The target was an HTH LytTR-type domain-containing protein from Bacteroidales: MPRLCINSRDELIIIDLEKVAYLRAQGNYTEVMYIEGQSLLLTLGLSRLETMIRDSMPKDRPGIFARMGRSLIINQRYLTRISVLNQKLTLSDRGKNAYSLSVPKDLLKGYKKAIAQAFASSAK

The starting design was a 64-residue minibinder: MVPALLYMQRFLNPDESDEAWDAFDEAFGPDGSPAAYRRFRRVLQRLGRRHLTPAERRRYGLDQ

A model of the two together, with the target as the first chain:
């Protein structure tokens, strides 16, 4: 079970990555949103966190996190819907927790295409 | 260009990632322009030369 350890001068934070729904940049902070609704603010930039997440995950399989712009990383295991028209994607545990996130239209078009192509390749 | 950036993201260091997504924001933001799009393309081509094989660059249209 992958965990991210963030060790600073004054605290140690351990994040269970499989429970994270998304990470979102807010100025000089990053919000870590857990699928169950709790959040955590970190004083690290999103691109640094992405590198730390990538380094903590097994390299022999596809990563579960996807970058969705300058300000957003999503956990693809919770992805249930993409709406290009509404410029939204939905993350859900398929129970009582769901999050609708705004993503630029051109990014969603590209992401939707990449996912569709991956499924089409599997069907061959 | 966007599929290329999504694919490359796993290879980018934080400075490269910031550069790429800033260029995306300029190209596809409310004041986007053909020049901003060309700058975005050049950034991705340079990053593709650093991180991708020739076949991958051809697949994603980054070989020009």
């Amino acid at each position: 079970m992958p965990r991210l350890c963030i060790n600073s001068r004054d605290e140690l934070i351990i994040i269970d990555l499989e429970k994270v729904a998304y990470l979102r940049a807010q100025g000089n902070y990053t919000e870590v949103m857990y699928i169950e609704g709790q959040s955590l603010l970190l004083t690290l930039g999103l691109s640094r966190l992405e590198t730390m997440i990538r380094d903590s995950m097994p390299k022999d399989r596809p990563g579960i996190f996807a970058r969705m712009g300058r300000s957003l990383i999503i956990n693809q295991r919770y992805l249930t819907r993409i709406s290009v028209l509404n410029q939204k994607l939905t993350l859900s545990d398929r129970g009582k927790n769901a999050y609708s996130l705004s993503v630029p239209k051109d990014l969603l078009k590209g992401y939707k295409k990449a996912i569709a192509q991956a499924f089409a390749s599997s069907a061959k | 260009m966007v599929p290329a950036l999504l694919y490359m993201q796993r290879f980018l260091n934080p400075d490269e990632s910031d550069e790429a997504w800033d260029a995306f924001d300029e190209a596809f933001g409310p004041d986007g322009s053909p020049a901003a799009y060309r700058r975005f393309r050049r950034v991705l081509q340079r990053l593709g030369r650093r991180h991708l094989t020739p076949a991958e660059r051809r697949r994603y249209g980054l070989d020009q």

The site combined a hydrophobic patch around target Leu107 with three arginines, Arg54, Arg67 and Arg70. The binder's first helix laid Val2 and Leu6 against the patch, while its second contributed Trp21 and Phe24 and paired Asp18 and Asp22 with target Arg70. All structures and outcomes here were computed, and none was measured.

## Variant 1: position 10

Binder arginine 10, in the first helix, was mutated to tyrosine. Its backbone had hydrogen-bonded to target Arg54. The predicted consequence for complex formation was a large loss. No reliable pose emerged to explain it, and the starting design remained the running best.

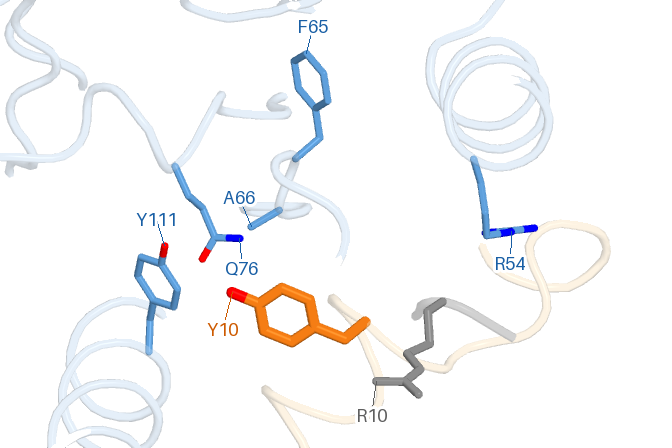
Arginine 10 (gray) to tyrosine (orange), overlaid on the earlier pose, with target residues including Arg54, Phe65 and Tyr111 in blue. Dashes in these pictures mark polar contacts in a single prediction; the discussion ignores those that don't recur across predictions.

## Variant 2: position 10

Mutating arginine 10 to tryptophan replaced the same partner of target Arg54. The prediction left the binder holding the target less tightly, so arginine stayed. The pose was again uncertain, but the two results suggested that this position disfavored bulky aromatic rings.

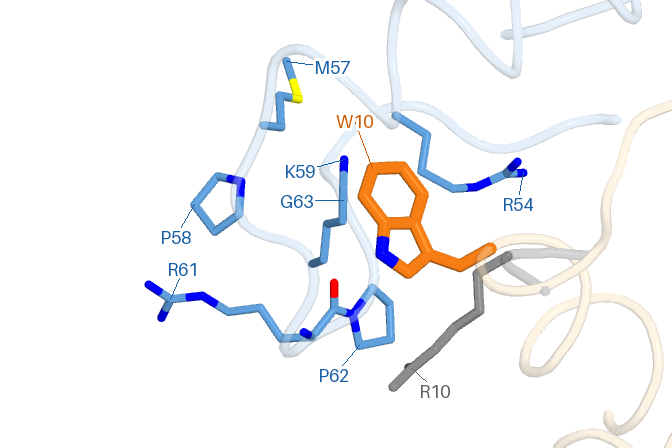
Arginine 10 to tryptophan, with target Arg54, Met57 and Arg61.

## Variant 3: position 28

Phenylalanine 28, which rested against target Asp106 from the second helix, was changed to leucine. This binder was predicted to bind much like the running best and was not kept. Leucine made the same contact, so the ring appeared dispensable.

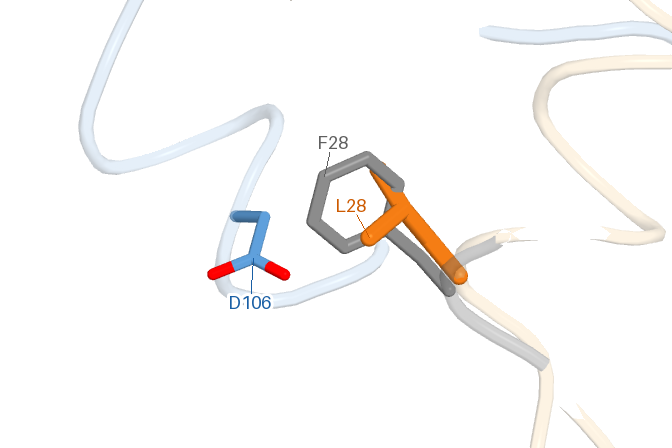
Phenylalanine 28 to leucine, with target Asp106.

## Variant 4: position 14

Proline 14, in the second helix, was mutated to arginine. It had nestled against target Ser47, Arg48 and Thr51. For this variant, predicted binding deteriorated sharply, and proline stayed. No dependable pose resulted; the compact, rigid ring may have suited both the start of the helix and the target surface.

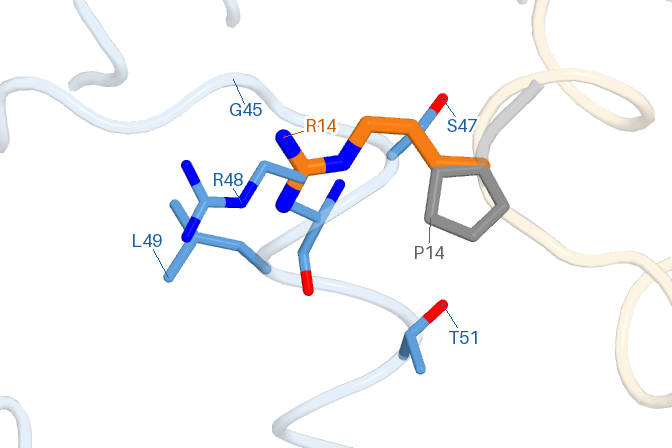
Proline 14 to arginine, overlaid on the earlier pose near target Ser47, Arg48 and Thr51.

## Variant 5: position 3

Proline 3, which only grazed target Gly110 from the first helix, was changed to glutamate. The computed effect on binding was a gain, making this the running best. Glu3 packed against target Gly110 and Lys113 and formed a salt bridge with the lysine. That pairing of opposite charges was the likely benefit.

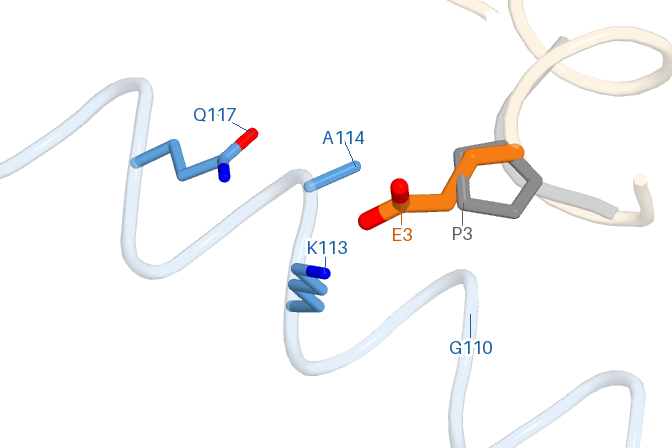
Proline 3 to glutamate, with target Gly110 and Lys113.

## Variant 6: positions 10 and 14

Arginine 10 to tryptophan was combined with proline 14 to histidine. The arginine had contacted target Arg54, and the proline target Ser47, Arg48 and Thr51. As modelled, the pair left binding far weaker and was discarded. The binder could not be placed reliably, echoing earlier mutations at both positions.

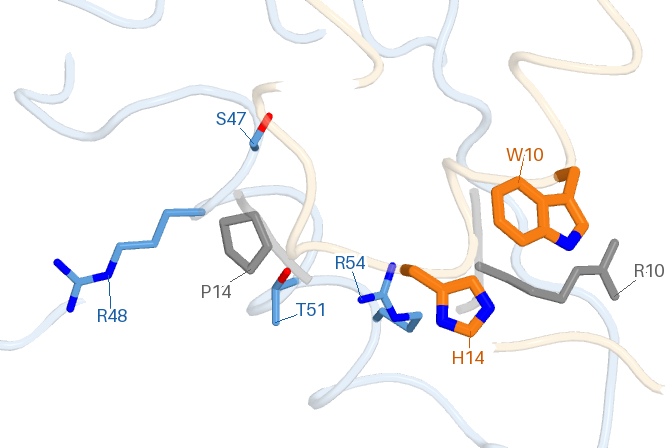
Arginine 10 to tryptophan and proline 14 to histidine, overlaid on the earlier pose near target Ser47, Arg48, Thr51 and Arg54.

## Variant 7: positions 25 and 28

In the second helix, aspartate 25 went to glutamate and phenylalanine 28 to threonine. The aspartate had brushed target Arg70, while the phenylalanine lay against target Asp106. This binder was expected to bind about as tightly as the running best, and was set aside.

Glu25 packed against target Arg70 and binder Ser17 gained a hydrogen bond to target Glu50, but Thr28 scarcely reached target Asp106 and binder Phe24 left target Pro104. Gains and losses may have cancelled.

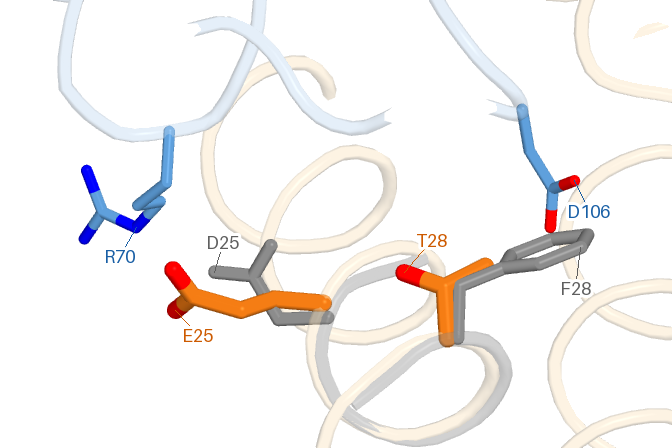
Aspartate 25 to glutamate and phenylalanine 28 to threonine, with target Arg70 and Asp106.

## Variant 8: positions 17 and 25

Serine 17 to alanine accompanied aspartate 25 to glutamate, both in the second helix. The serine had hydrogen-bonded to target Arg67, and the aspartate had skimmed target Arg70. Predicted binding improved, and both mutations were carried forward.

Ala17 lightly touched target Ser47, Glu50 and Arg67, while Glu25 packed against target Arg70, which binder Asp18 ceased to do. Binder Gln9 traded its contacts with target Glu50 for a hydrogen bond to the backbone of target Arg67. Alanine's preference for helices or glutamate's reach could have helped, but neither mutation was tested alone.

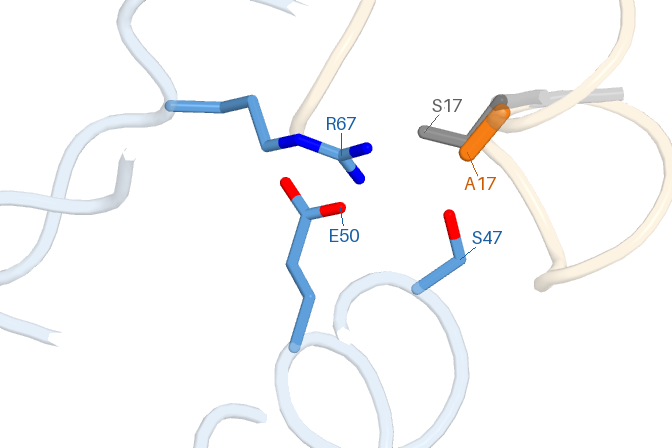
Serine 17 to alanine, with target Ser47, Glu50 and Arg67.

## Variant 9: positions 3 and 25

Glutamate 3, salt-bridged to target Lys113, went to glutamine, and glutamate 25, against target Arg70, to arginine. The predicted consequence was a large loss of binding, so both glutamates stayed. There was no trustworthy pose, though removing two acids and adding a base plausibly spoiled the match to a positive surface.

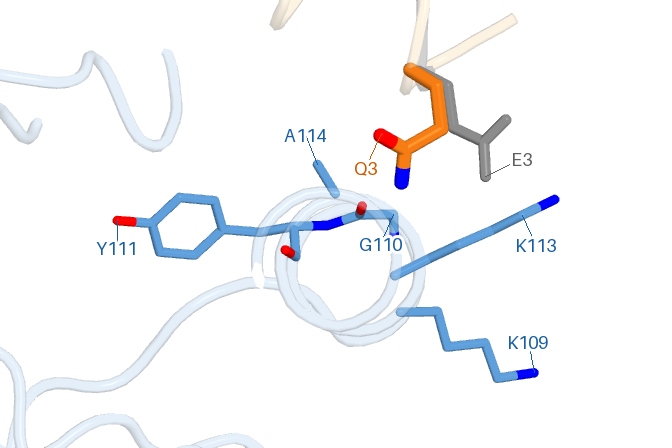
Glutamate 3 to glutamine, overlaid on the earlier pose near target Gly110 and Lys113.

## Variant 10: position 12

Leucine 12, a loop residue whose backbone hydrogen-bonded to target Arg54, was mutated to isoleucine. This left modelled binding weaker, and leucine was retained. The hydrogen bond survived, so the contacts did not explain the decline.

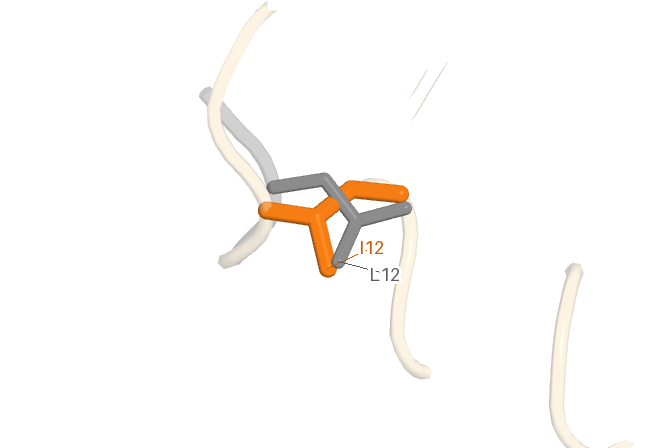
Leucine 12 to isoleucine, with no target residue close enough to draw.

## Variant 11: position 9

Glutamine 9, in the first helix, was changed to aspartate. It had packed against target Arg67 and hydrogen-bonded to that residue's backbone. This binder was predicted to bind more tightly and became the running best.

Asp9 still touched target Arg67 and gained a salt bridge and a backbone hydrogen bond to target Arg54, which lost its bond to binder Leu12. The bridge probably outweighed repulsion from nearby target Glu50.

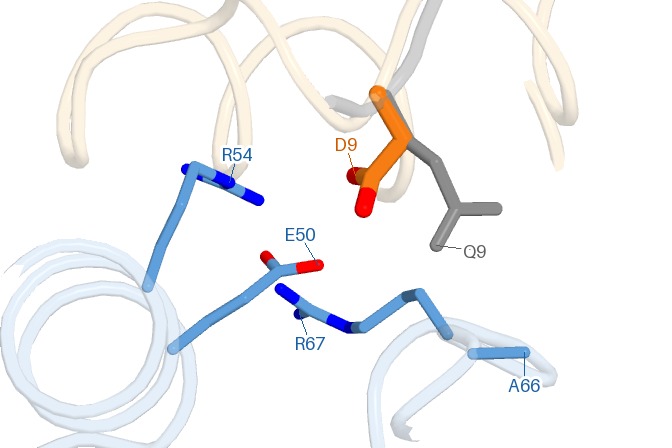
Glutamine 9 to aspartate, with target Glu50, Arg54 and Arg67.

## Variant 12: position 9

Aspartate 9 to glutamate lengthened the acid that bridged to target Arg54. For this variant, computed binding deteriorated, and aspartate stayed. Glu9 bridged to target Arg67 instead and remained near target Glu50, while binder Glu3 lost its packing against target Gly110. The shorter acid seemed better placed for Arg54.

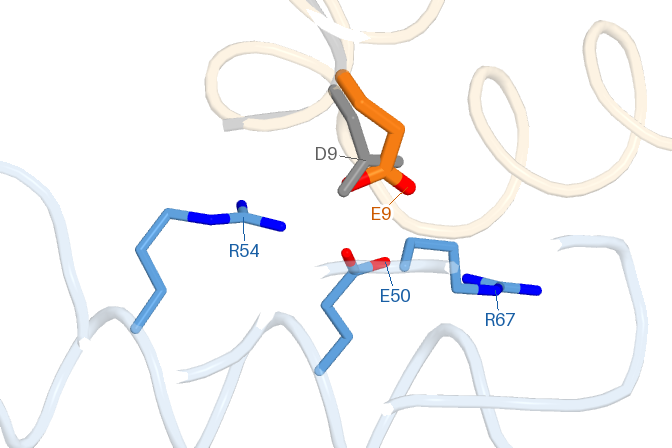
Aspartate 9 to glutamate, with target Glu50, Arg54 and Arg67.

## Variant 13: position 28

Phenylalanine 28, lying against target Asp106, was mutated to histidine. The predicted effect was a loss of binding, and the mutation was dropped. His28 kept the contact and added a hydrogen bond to Asp106, although binder Glu3 slipped from target Gly110. The contacts gave no clear explanation, and an extra hydrogen bond was no guarantee of improvement.

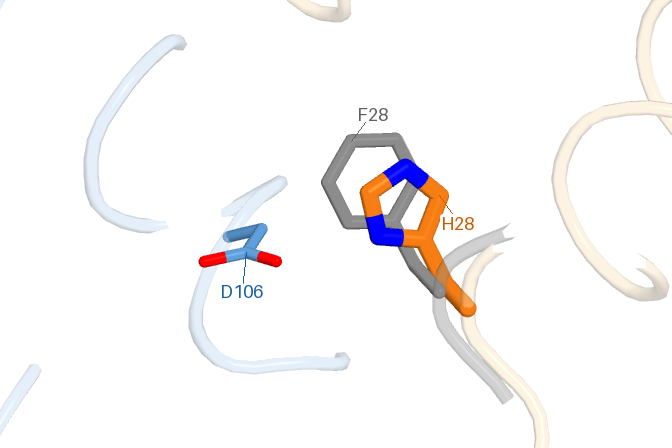
Phenylalanine 28 to histidine, with target Asp106.

## Variant 14: positions 29 and 37

Glycine 29, in a loop, went to serine, and tyrosine 37, in the third helix, to lysine. Neither had touched the target consistently. The mutations left predicted binding about as tight and were not kept, the likely reason for the tie being that both positions remained outside the interface.

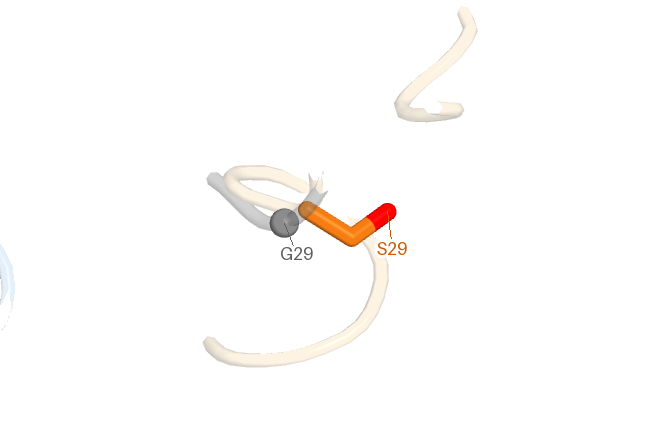
Glycine 29 to serine, with no target residue within drawing range.

## Variant 15: positions 9 and 10

Aspartate 9 to tyrosine and arginine 10 to tryptophan replaced two partners of target Arg54. This binder was expected to bind far more loosely and was rejected. Its pose was unresolved; losing the acid and adding two bulky rings could both have contributed.

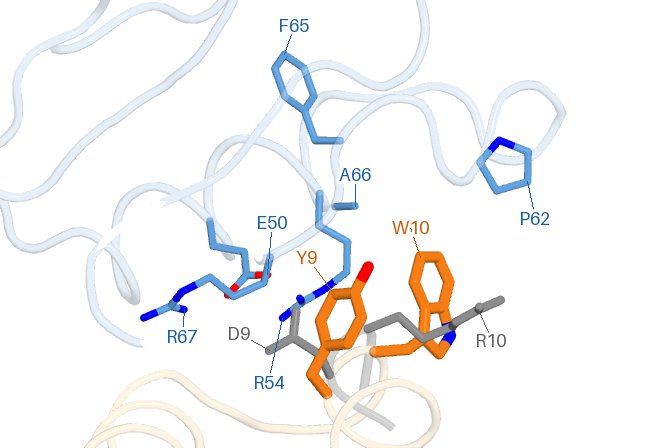
Aspartate 9 to tyrosine and arginine 10 to tryptophan, with target Glu50, Arg54 and Arg67.

## Variant 16: positions 9 and 18

Aspartate 9 went to lysine and aspartate 18 to serine. They had formed salt bridges with target Arg54 and Arg70, respectively, and Asp18 had also hydrogen-bonded to target Ser47. Predicted binding deteriorated greatly, so both aspartates stayed. No reliable pose was found, but lost attraction to the arginines was a plausible cause.

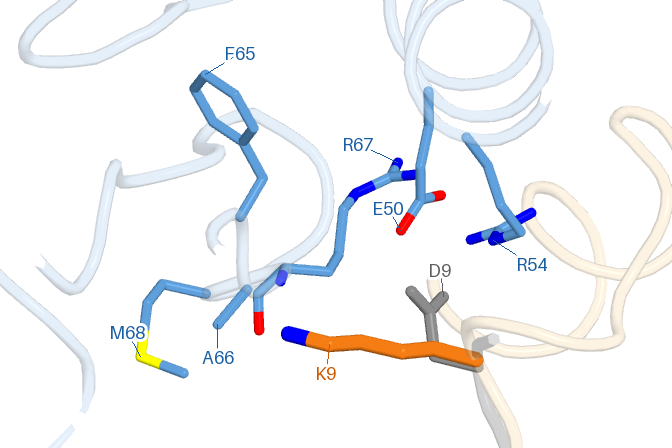
Aspartate 9 to lysine, overlaid on the earlier pose near target Glu50, Arg54 and Arg67.

## Variant 17: positions 12 and 28

Leucine 12, now only grazing target Thr51 and Arg54, went to tyrosine, and phenylalanine 28, against target Asp106, to valine. The computed consequence was a large loss of binding, and neither was retained. Tyr12 kept the faint contacts, Val28 hardly reached target Asp106, and binder Glu3 lost its packing against target Gly110. These modest shifts did not explain so large a drop.

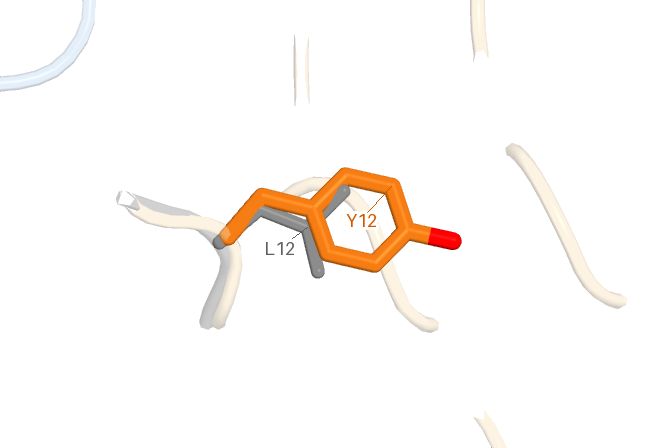
Leucine 12 to tyrosine, with no target residue near enough to show.

## Variant 18: position 32

Glycine 32, a loop residue without lasting target contact, was mutated to alanine. This left modelled binding essentially unchanged, and glycine stayed. Alanine made no consistent contact either, which probably accounted for the result.

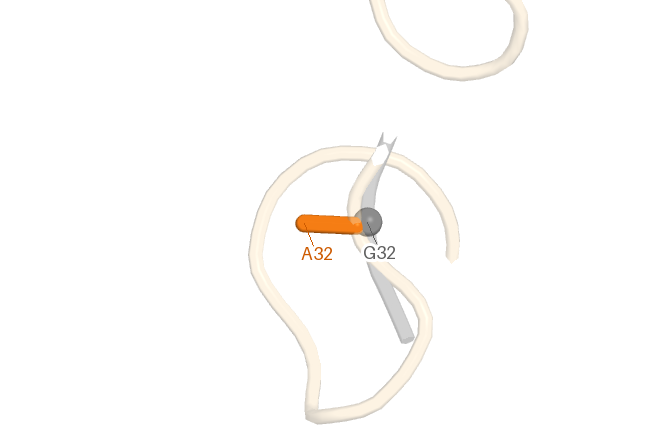
Glycine 32 to alanine, with no target residue close enough to appear.

## The final design

Variant 11 was the best overall, with predicted binding far better than the start. It carried proline 3 to glutamate, glutamine 9 to aspartate, serine 17 to alanine and aspartate 25 to glutamate.

Its sequence was: MVEALLYMDRFLNPDEADEAWDAFEEAFGPDGSPAAYRRFRRVLQRLGRRHLTPAERRRYGLDQ

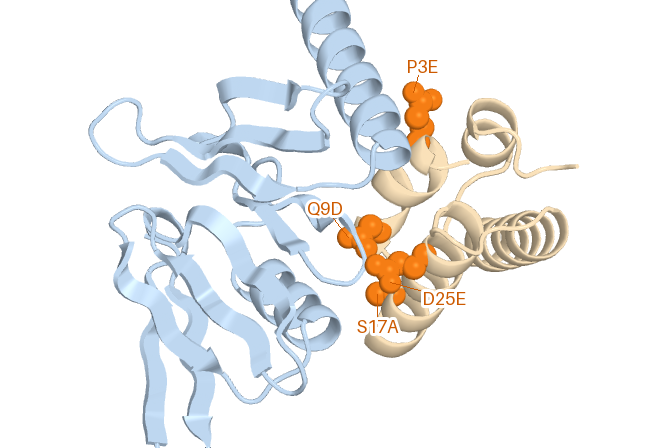
The final complex, with the target pale blue, the binder pale orange and the mutated side chains as orange spheres.

The predictions favored binder acids facing the target's basic residues: glutamate at 3 for Lys113, the shorter aspartate at 9 for Arg54, and Asp18, Asp22 and Glu25 around Arg70. Ala17 was favored together with Glu25. Binder Val2, Leu6, Trp21 and Phe24 supplied hydrophobic cover for target Leu107 and its neighbors, although they were never varied.

The predictions also favored keeping binder Arg10, Leu12 and Pro14, with phenylalanine or leucine at 28. They argued against aromatic rings at 10, histidine at 28, and combinations that traded interface acids for neutral or positive side chains.